Mutating a minibinder against a bacterial LRR protein

The target was a disease resistance R13L4/SHOC-2-like LRR domain-containing protein from Arcobacteraceae, or possibly one domain of it.

Target sequence: MEKEGEYQHKSIKHLMLTSFFNILEDEIKYVAEESNSTFIYKRWTERDYKSLNTRQLDFLKVLDLSFLNLNKIPQEIGCLENLEELNLAGNSLKELPEEIYNLKNLKVLILGDVISGGNNLTSLSRNIEKLTNLEVLKIVWNEDLKELPKEILKLPKLDLVLLSQRSILNNDVGQKLLMKCYIDIEDLYND

Starting binder: MAFFGGKEPEDPEDIAIVEQTYRDRERGIAVLADPESTPEERKAHKKHRKKSYRAYRAVRKRLDA

Modelled complex:
């Protein structure tokens, strides 16, 4: 009986994941048609997430949702319990779904890089402390991000942080972060 | 109506800026994936990418407002 209830929850999670990728494919196709651009849809289909069966989704370690002109991420992302890398660079995200912080195995979080670009984030949630396996945080080219939450200092494995501007480090949290891990700066407006 | 997607540009000049950013991203991926790329070539592409991305960000800020 207890196993039967556990199995039903897992089946619901699998249905949610299948729905997630179907919705994303429809949205990305819509975006490509409105922009007269085949590049977005081609990049999505090349990633081939829709072809994955339920077991492959359960064991998915890398999810690349970069450069798809997304302004929201579905909460179902939190069902990818084995995910180690999540790339959301180059979208229009103003916030992240709370469920992203349930990804306990996440080692690499890319919210902005020089390849795909940044997002529209103005803050990072204090719940970043729940990502206890996080090693790499890339958050370049989020120009309106002015500070980092103090909870970033609680991340026991954090090794590398990529930021846009040195000024984000001009506070107590930033100075302590410099003592904790390697920090690299990629300023969009200064060379 | 897009549930997850952001607005797309309608102005031809904005469309061209967005398309250039797509092409520059693809070139950047190719440069970084090429084991024969030199540090100088990577630096030059990064500088070019930043310039085109600034124009793109201006377009995005208007569309996302």
């Amino acid at each position: 009986m207890e196993k039967e209830g556990e199995y039903q929850h897992k089946s619901i999670k699998h249905l949610m994941l299948t729905s997630f990728f179907n919705i994303l494919e429809d949205e990305i196709k819509y975006v490509a048609e409105e922009s007269n651009s085949t590049f977005i849809y081609k990049r999505w289909t090349e990633r081939d997430y829709k072809s994955l069966n339920t077991r492959q989704l359960d064991f998915l370690k890398v999810l690349d949702l970069s450069f798809l002109n997304l302004n929201k991420i579905p909460q179902e992302i939190g069902c990818l319990e084995n995910l180690e890398e999540l790339n959301l660079a180059g979208n229009s995200l103003k916030e992240l779904p709370e469920e992203i912080y349930n990804l306990k195995n996440l080692k690499v979080l890319i919210l902005g890089d020089v390849i795909s670009g940044g997002n529209n984030l103005t803050s990072l949630s204090r719940n970043i402390e729940k990502l206890t396996n996080l090693e790499v945080l890339k958050i370049v080219w989020n120009e309106d991000l002015k500070e980092l939450p103090k909870e970033i200092l609680k991340l026991p494995k954090l090794d590398l942080v990529l930021l846009s501007q040195r000024s984000i480090l001009n506070n107590d949290v930033g100075q302590k972060l410099l003592m904790k891990c390697y920090i690299d700066i990629e300023d969009l407006y200064n060379d | 109506m897009a549930f997850f997607g952001g607005k797309e540009p309608e102005d031809p000049e904005d469309i061209a800026i967005v398309e250039q950013t797509y092409r520059d991203r693809e070139r950047g991926i190719a440069v970084l994936a090429d084991p024969e790329s030199t540090p100088e070539e990577r630096k030059a592409h990064k500088k070019h990418r930043k310039k085109s991305y600034r124009a793109y960000r201006a377009v995005r800020k208007r569309l996302d407002a």

All structures and binding outcomes here were predicted by computation, and none was measured in an experiment.

Round 1 made the mutations Glu8→Asp and Kys50→Tyr's counterpart-free test of the starting binder; that is, Glu8→Asp and Lys50→Tyr. Glu8 had touched target Val31 and Asn69, while Lys50 formed salt bridges with target Glu186 and Asp191. The pair scored below the starting baseline. Tyr50 reached target Trp141, Tyr189 and Glu143 but lost the bridges, and Asp8 sat near target Glu27, so poorer charge matching was a likely cause.

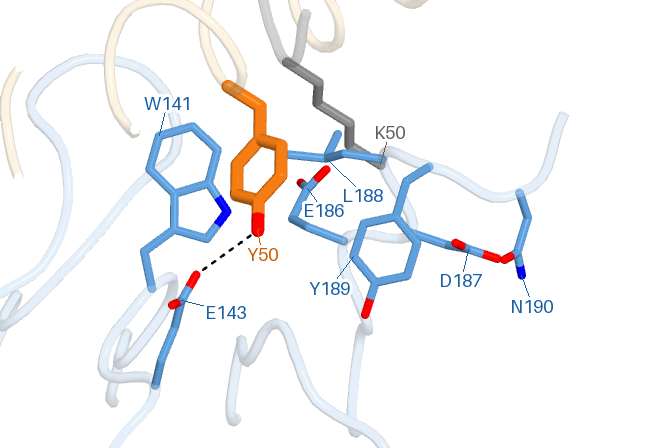
Lys50→Tyr near target Trp141 and Glu186, with the old side chain gray, the new one orange and target residues blue. Only one of the repeated predictions is pictured each time, with dashes for its possible hydrogen bonds; a bond that most other predictions lack is treated as absent in the text.

Round 2 tried Lys50→Glu and Arg54→Leu in the second helix, where Arg54 had contacted target Leu188 and Tyr189 and, like Lys50, paired with target Asp191. The calculation disfavored the change. Both replacements kept some packing but no salt bridges, suggesting that this acidic stretch preferred positive partners.

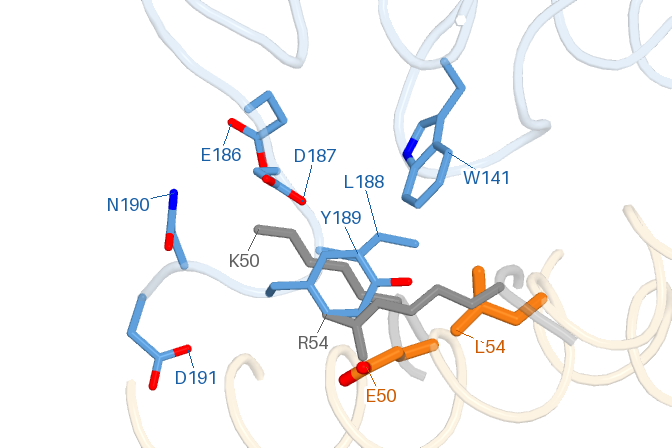
Lys50→Glu and Arg54→Leu beside target Glu186, Leu188 and Asp191.

Round 3 combined Glu8→Tyr, in the loop beside target Val31, with Gly28→Leu, at a first-helix position without steady contact. The design scored above the baseline and replaced it. Tyr8 lay against target Val31 and Ser35, and Leu28 covered target Val114 and Ile115. Burying more nonpolar surface probably helped, though neither mutation was tested alone.

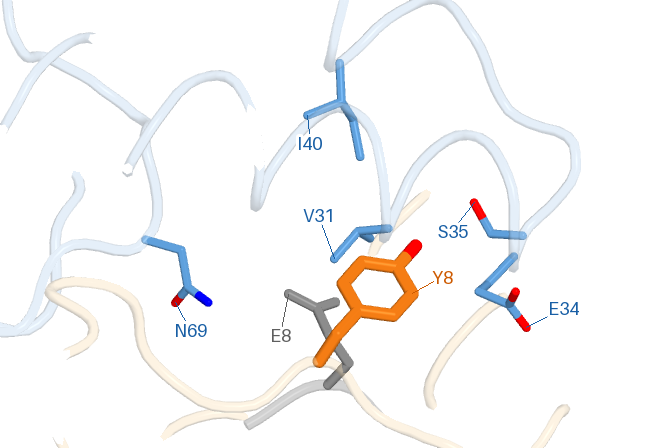
Glu8→Tyr with target Val31, Glu34 and Ser35.

Round 4 introduced Lys46→Trp and Tyr53→Arg. Lys46 had paired with target Glu186, and Tyr53 had rested on target Gly117, Trp141 and Leu188 while hydrogen-bonding to the Gly118 backbone. This scored far below the baseline. Trp46 found aromatic neighbors and Arg53 bridged to target Glu143, but these apparently could not replace the tyrosine's fit and the lost Glu186 bridges.

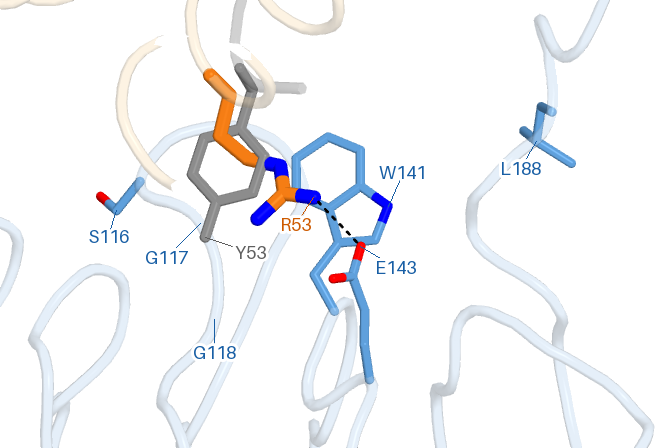
Tyr53→Arg among target Gly118, Trp141 and Glu143.

In round 5 came Phe4→Ser and Arg25→Pro. Phe4 had touched target Phe20, Lys72 and Pro74, and Arg25 had hydrogen-bonded to target Ser116. The mutations were expected to hurt. Ser4 lost the ring's packing, and Pro25 lost the hydrogen bond. Proline may also have strained the helix.

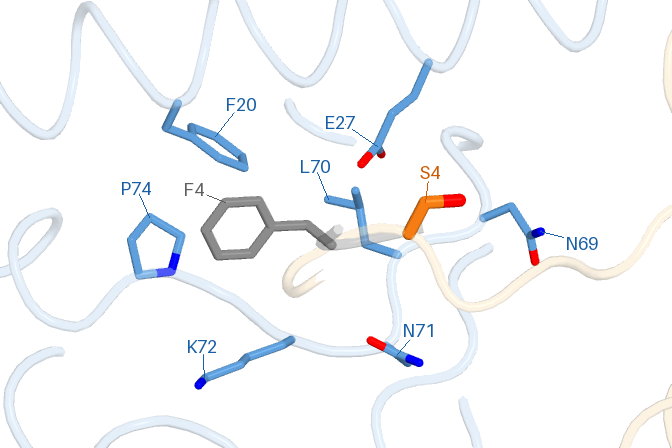
Phe4→Ser near target Phe20, Lys72 and Pro74.

Round 6 paired Phe4→Arg, at the same loop site, with Tyr22→Leu, where the ring had lain on target Phe39, Ile40 and Phe67. The design scored about level with the baseline, which was retained. Leu22 kept those neighbors, and Arg4 formed a salt bridge with target Glu27, perhaps offsetting the lost aromatic packing.

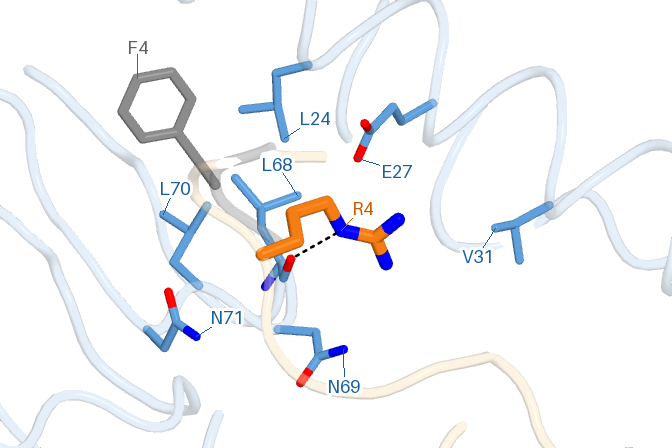
Phe4→Arg with target Leu24, Glu27 and Leu68.

Round 7 tested Glu26→Arg, Lys46→Arg, Arg49→Thr and Lys51→Tyr. Glu26 and Lys46 had bridged to target Arg43 and Glu186 respectively, Arg49 had bonded to the target backbone at Ile115 and Ser116, and Lys51 had no regular partner. The set was disfavored. Tyr51 gained a hydrogen bond to target Asp191, probably too little to make up for losing those bridges and backbone bonds.

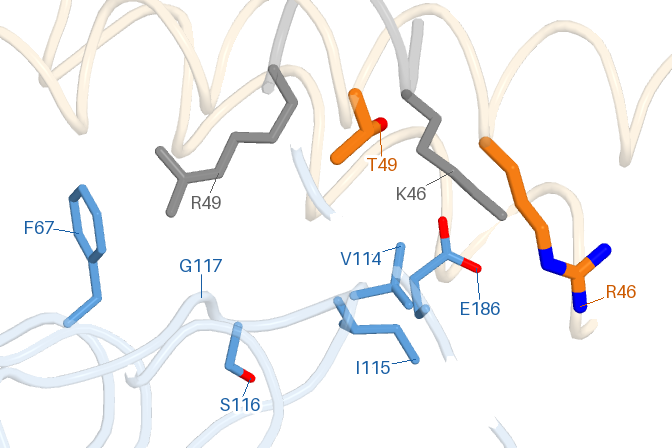
Arg49→Thr and Lys46→Arg near target Ile115, Ser116 and Glu186.

Round 8 made Phe3→Leu and Tyr22→Ile. Phe3 had leaned on target Glu27, and Tyr22 on target Phe39, Ile40 and Phe67. The calculation favored the pair, and both were carried forward. Ile22 preserved that packing, while Leu3 met target Ile23 and used its backbone to bond to target Glu27 and Lys72, possibly seating the loop better.

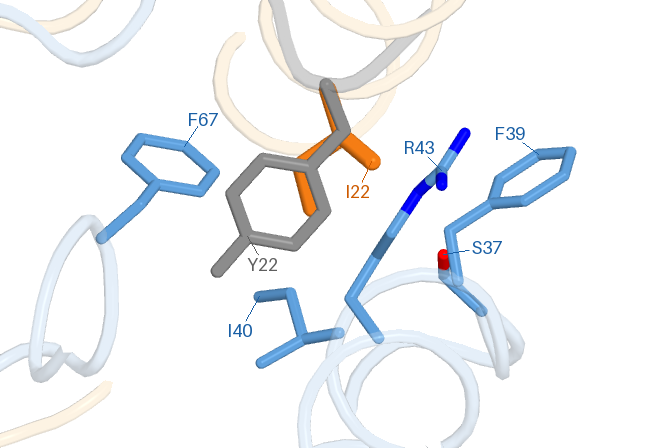
Tyr22→Ile against target Phe39, Ile40 and Phe67.

Round 9 brought Phe4→Glu, Glu26→Phe, Lys47→Arg and Arg57→His. On the target, Phe4 had covered Phe20 and Ile23, Glu26 had paired with Arg43, Lys47 had touched Asp191, and Arg57 had bonded to Asn119, Asn120, Trp141 and Glu143. The result fell far below the baseline. Arg47 kept its contact, but Glu4 left the nonpolar patch, Phe26 could form no salt bridge, and His57 only grazed target Asn120. Any of these losses could have contributed.

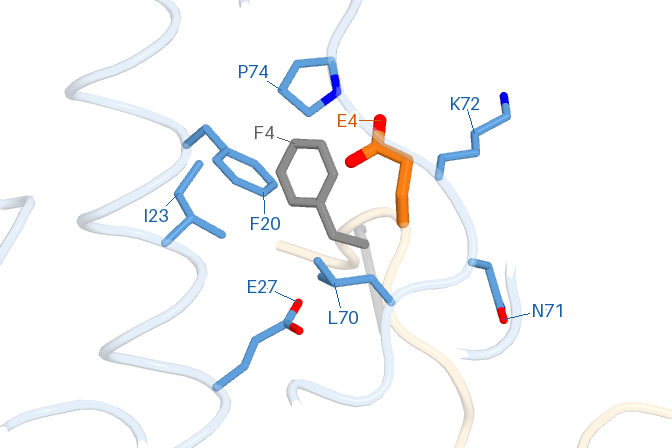
Phe4→Glu near target Phe20, Ile23 and Lys72.

Round 10 applied Glu19→Ser, Ile22→Leu, Tyr53→Ser and Arg54→Met. Glu19 had brushed target Ser35, Ile22 had sat on the patch around target Phe39, and Tyr53 and Arg54 had bonded to the target backbone at Gly118 and Leu188. The combination was strongly disfavored. Leu22 lost target Ile40, Ser53 retained only target Trp141, and Met54 hardly reached the target. Weakened contact along the second helix was a plausible cause.

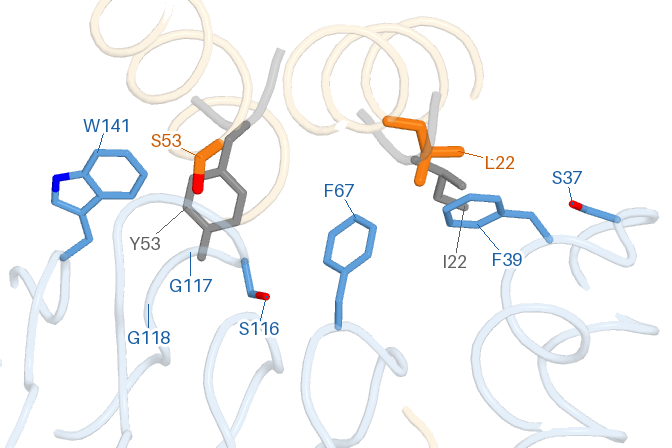
Ile22→Leu and Tyr53→Ser with target Phe39, Phe67 and Trp141.

Round 11 comprised Ile15→Asp, Arg49→Asn, Arg54→His and Lys61→Leu. Ile15 had skimmed target Ser35, both arginines had bonded to target backbone, and Lys61 had paired with target Glu143. These were expected to hurt. Asn49 still made backbone bonds, but the other replacements made little or no contact. Removing positive charge opposite an acidic surface may have been costly.

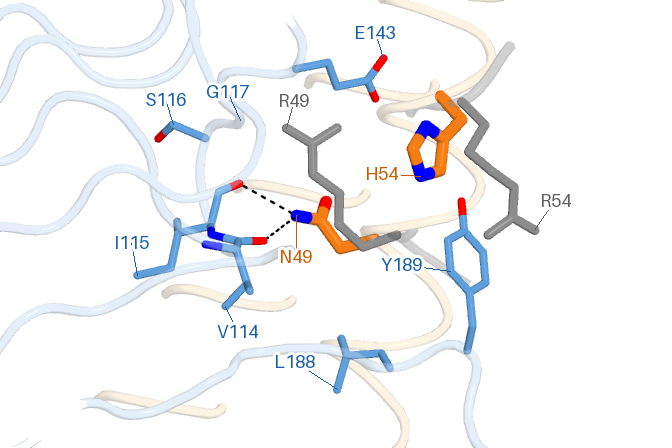
Arg49→Asn and Arg54→His near target Ile115, Glu143 and Leu188.

Round 12 introduced Gly6→Ser, Ile22→Tyr, Glu41→Asp and Asp64→Ser. On the target, Gly6 had bonded to Asn69, Ile22 had touched Phe39, Ile40 and Phe67, and Asp64 had bonded to Ser92 and Asn120; Glu41 had no steady partner. This design scored above the baseline and took its place. The restored Tyr22 met target Val31 and Phe67, Ser6 kept a backbone bond to target Asn69, and Asp41 and Ser64 made no lasting contact. Binder Met1 and Ala2 now engaged target Asn71, so a rearranged loop may explain the gain, though no single mutation could be credited.

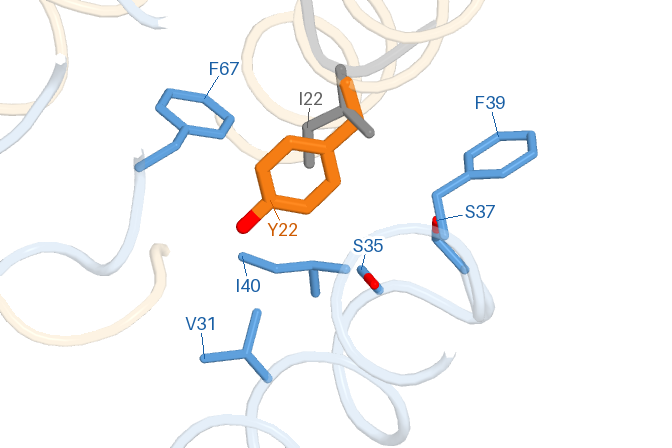
Ile22→Tyr with target Val31, Phe39 and Phe67.

Round 13 tried Gly5→Arg, Arg25→Met, Leu32→Lys and Arg49→Ile. Gly5 had bonded to target Asn69, Arg25 to target Ser66 and Ser116, and Arg49 to the target backbone from Val114 to Ser116, while Leu32 touched target Ile115. The calculation strongly disfavored the set. Arg5 gained packing and Lys32 stayed on target Ile115, but the nonpolar Met25 and Ile49 could not supply the arginines' hydrogen bonds, which likely contributed.

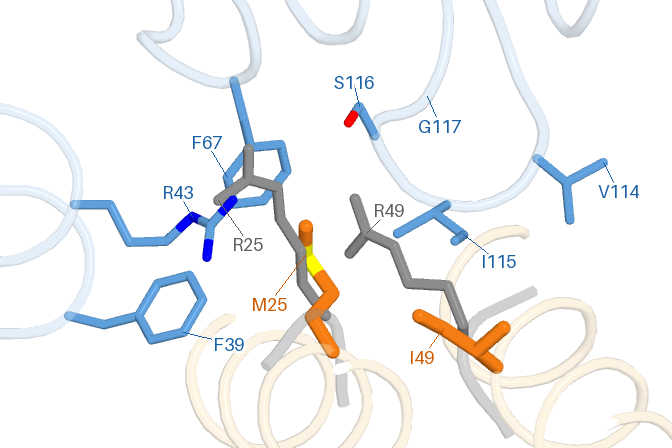
Arg25→Met and Arg49→Ile around target Phe67, Ile115 and Ser116.

Round 14 made Ser6→Ala and Tyr22→Arg. The Ser6 backbone had bonded to target Asn69, and Tyr22 had rested on target Val31 and Phe67. The pair was expected to hurt greatly. Ala6 kept its bond, while Arg22 lay on target Ile40 and Phe67. A charge on this nonpolar patch may have been the problem, along with lost contacts at the binder's N-terminus.

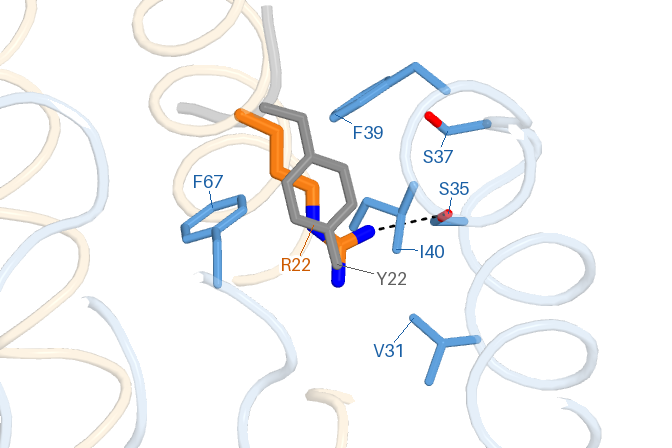
Tyr22→Arg near target Val31, Ile40 and Phe67.

Round 15 tested Leu3→Val and Phe4→Leu. Leu3 had touched target Phe20, Leu70 and Lys72, and Phe4 target Ile23, Leu24, Glu27 and Leu70. The design scored below the baseline. Val3 took over target Ile23 and Leu24, leaving Leu4 packed only against target Glu27. The smaller side chains presumably filled the site less well, as neither reached target Leu70.

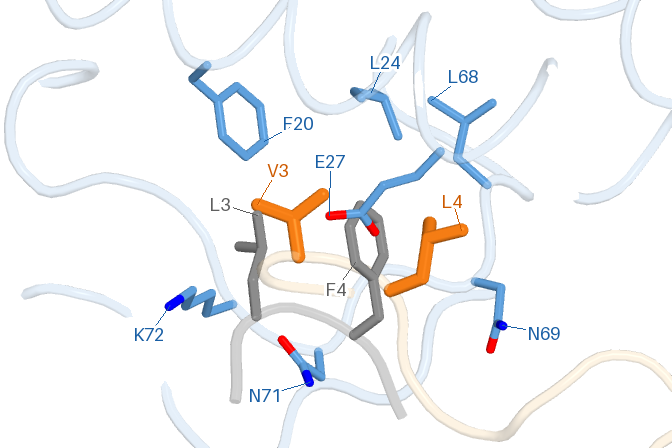
Phe4→Leu and Leu3→Val beside target Phe20, Leu24 and Glu27.

Round 16 repeated Phe4→Arg and Tyr22→Leu, now with Phe4 on target Ile23, Leu24, Glu27 and Leu70, and Tyr22 on target Val31 and Phe67. The pair scored far below the baseline. The new side chains made much the same contacts as in round 6, but binder Met1 lost its hold and Leu3 left target Leu70. The rearranged loop may have depended more on Phe4, which would explain how a once neutral pair became costly.

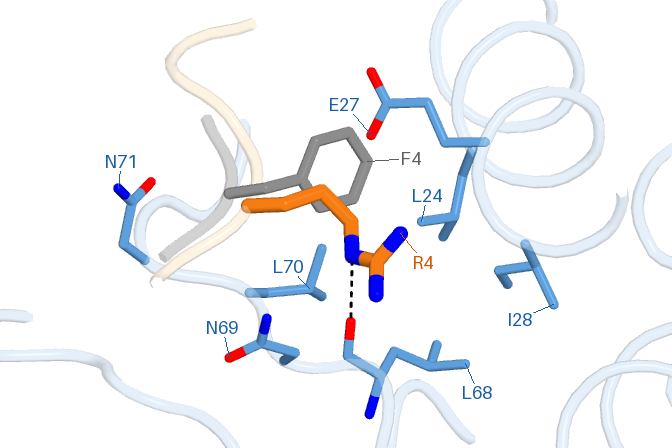
Phe4→Arg among target Leu24, Glu27 and Leu70.

The best design came from round 12 and scored far above the start, with a confidently predicted interface. It carried Phe3→Leu, Gly6→Ser, Glu8→Tyr, Gly28→Leu, Glu41→Asp and Asp64→Ser.

Final binder: MALFGSKYPEDPEDIAIVEQTYRDRERLIAVLADPESTPEDRKAHKKHRKKSYRAYRAVRKRLSA

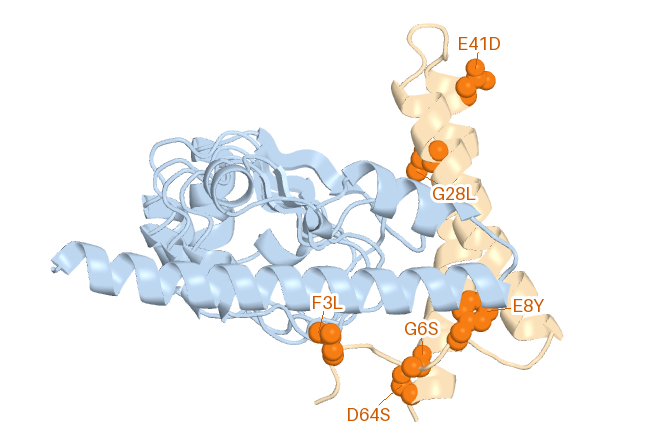
The final complex, with the target pale blue, the binder pale orange and side chains that differ from the start as orange spheres.

Because mutations came in groups, preferences at individual positions remained inferences. In the binder's loop, the predictions favored Leu3 and Phe4 on the nonpolar surface around target Phe20, Ile23 and Leu70, backbone bonds to target Asn69 and Asn71, and Tyr8 on target Val31. In the first helix, they favored an uncharged tyrosine or isoleucine at position 22 against target Phe67, Leu28 on target Val114 and Ile115, Arg25 bonding to target Ser116, and Glu26 opposite target Arg43.

In the second helix, they favored Lys46 and Lys50 near target Glu186, aromatic Tyr53 on target Trp141, and long hydrogen-bond donors in Arg49, Arg54 and Arg57. They disfavored designs that stripped positive charge from this helix, shrank Phe4 or Tyr53, put arginine at position 22, or placed proline at position 25.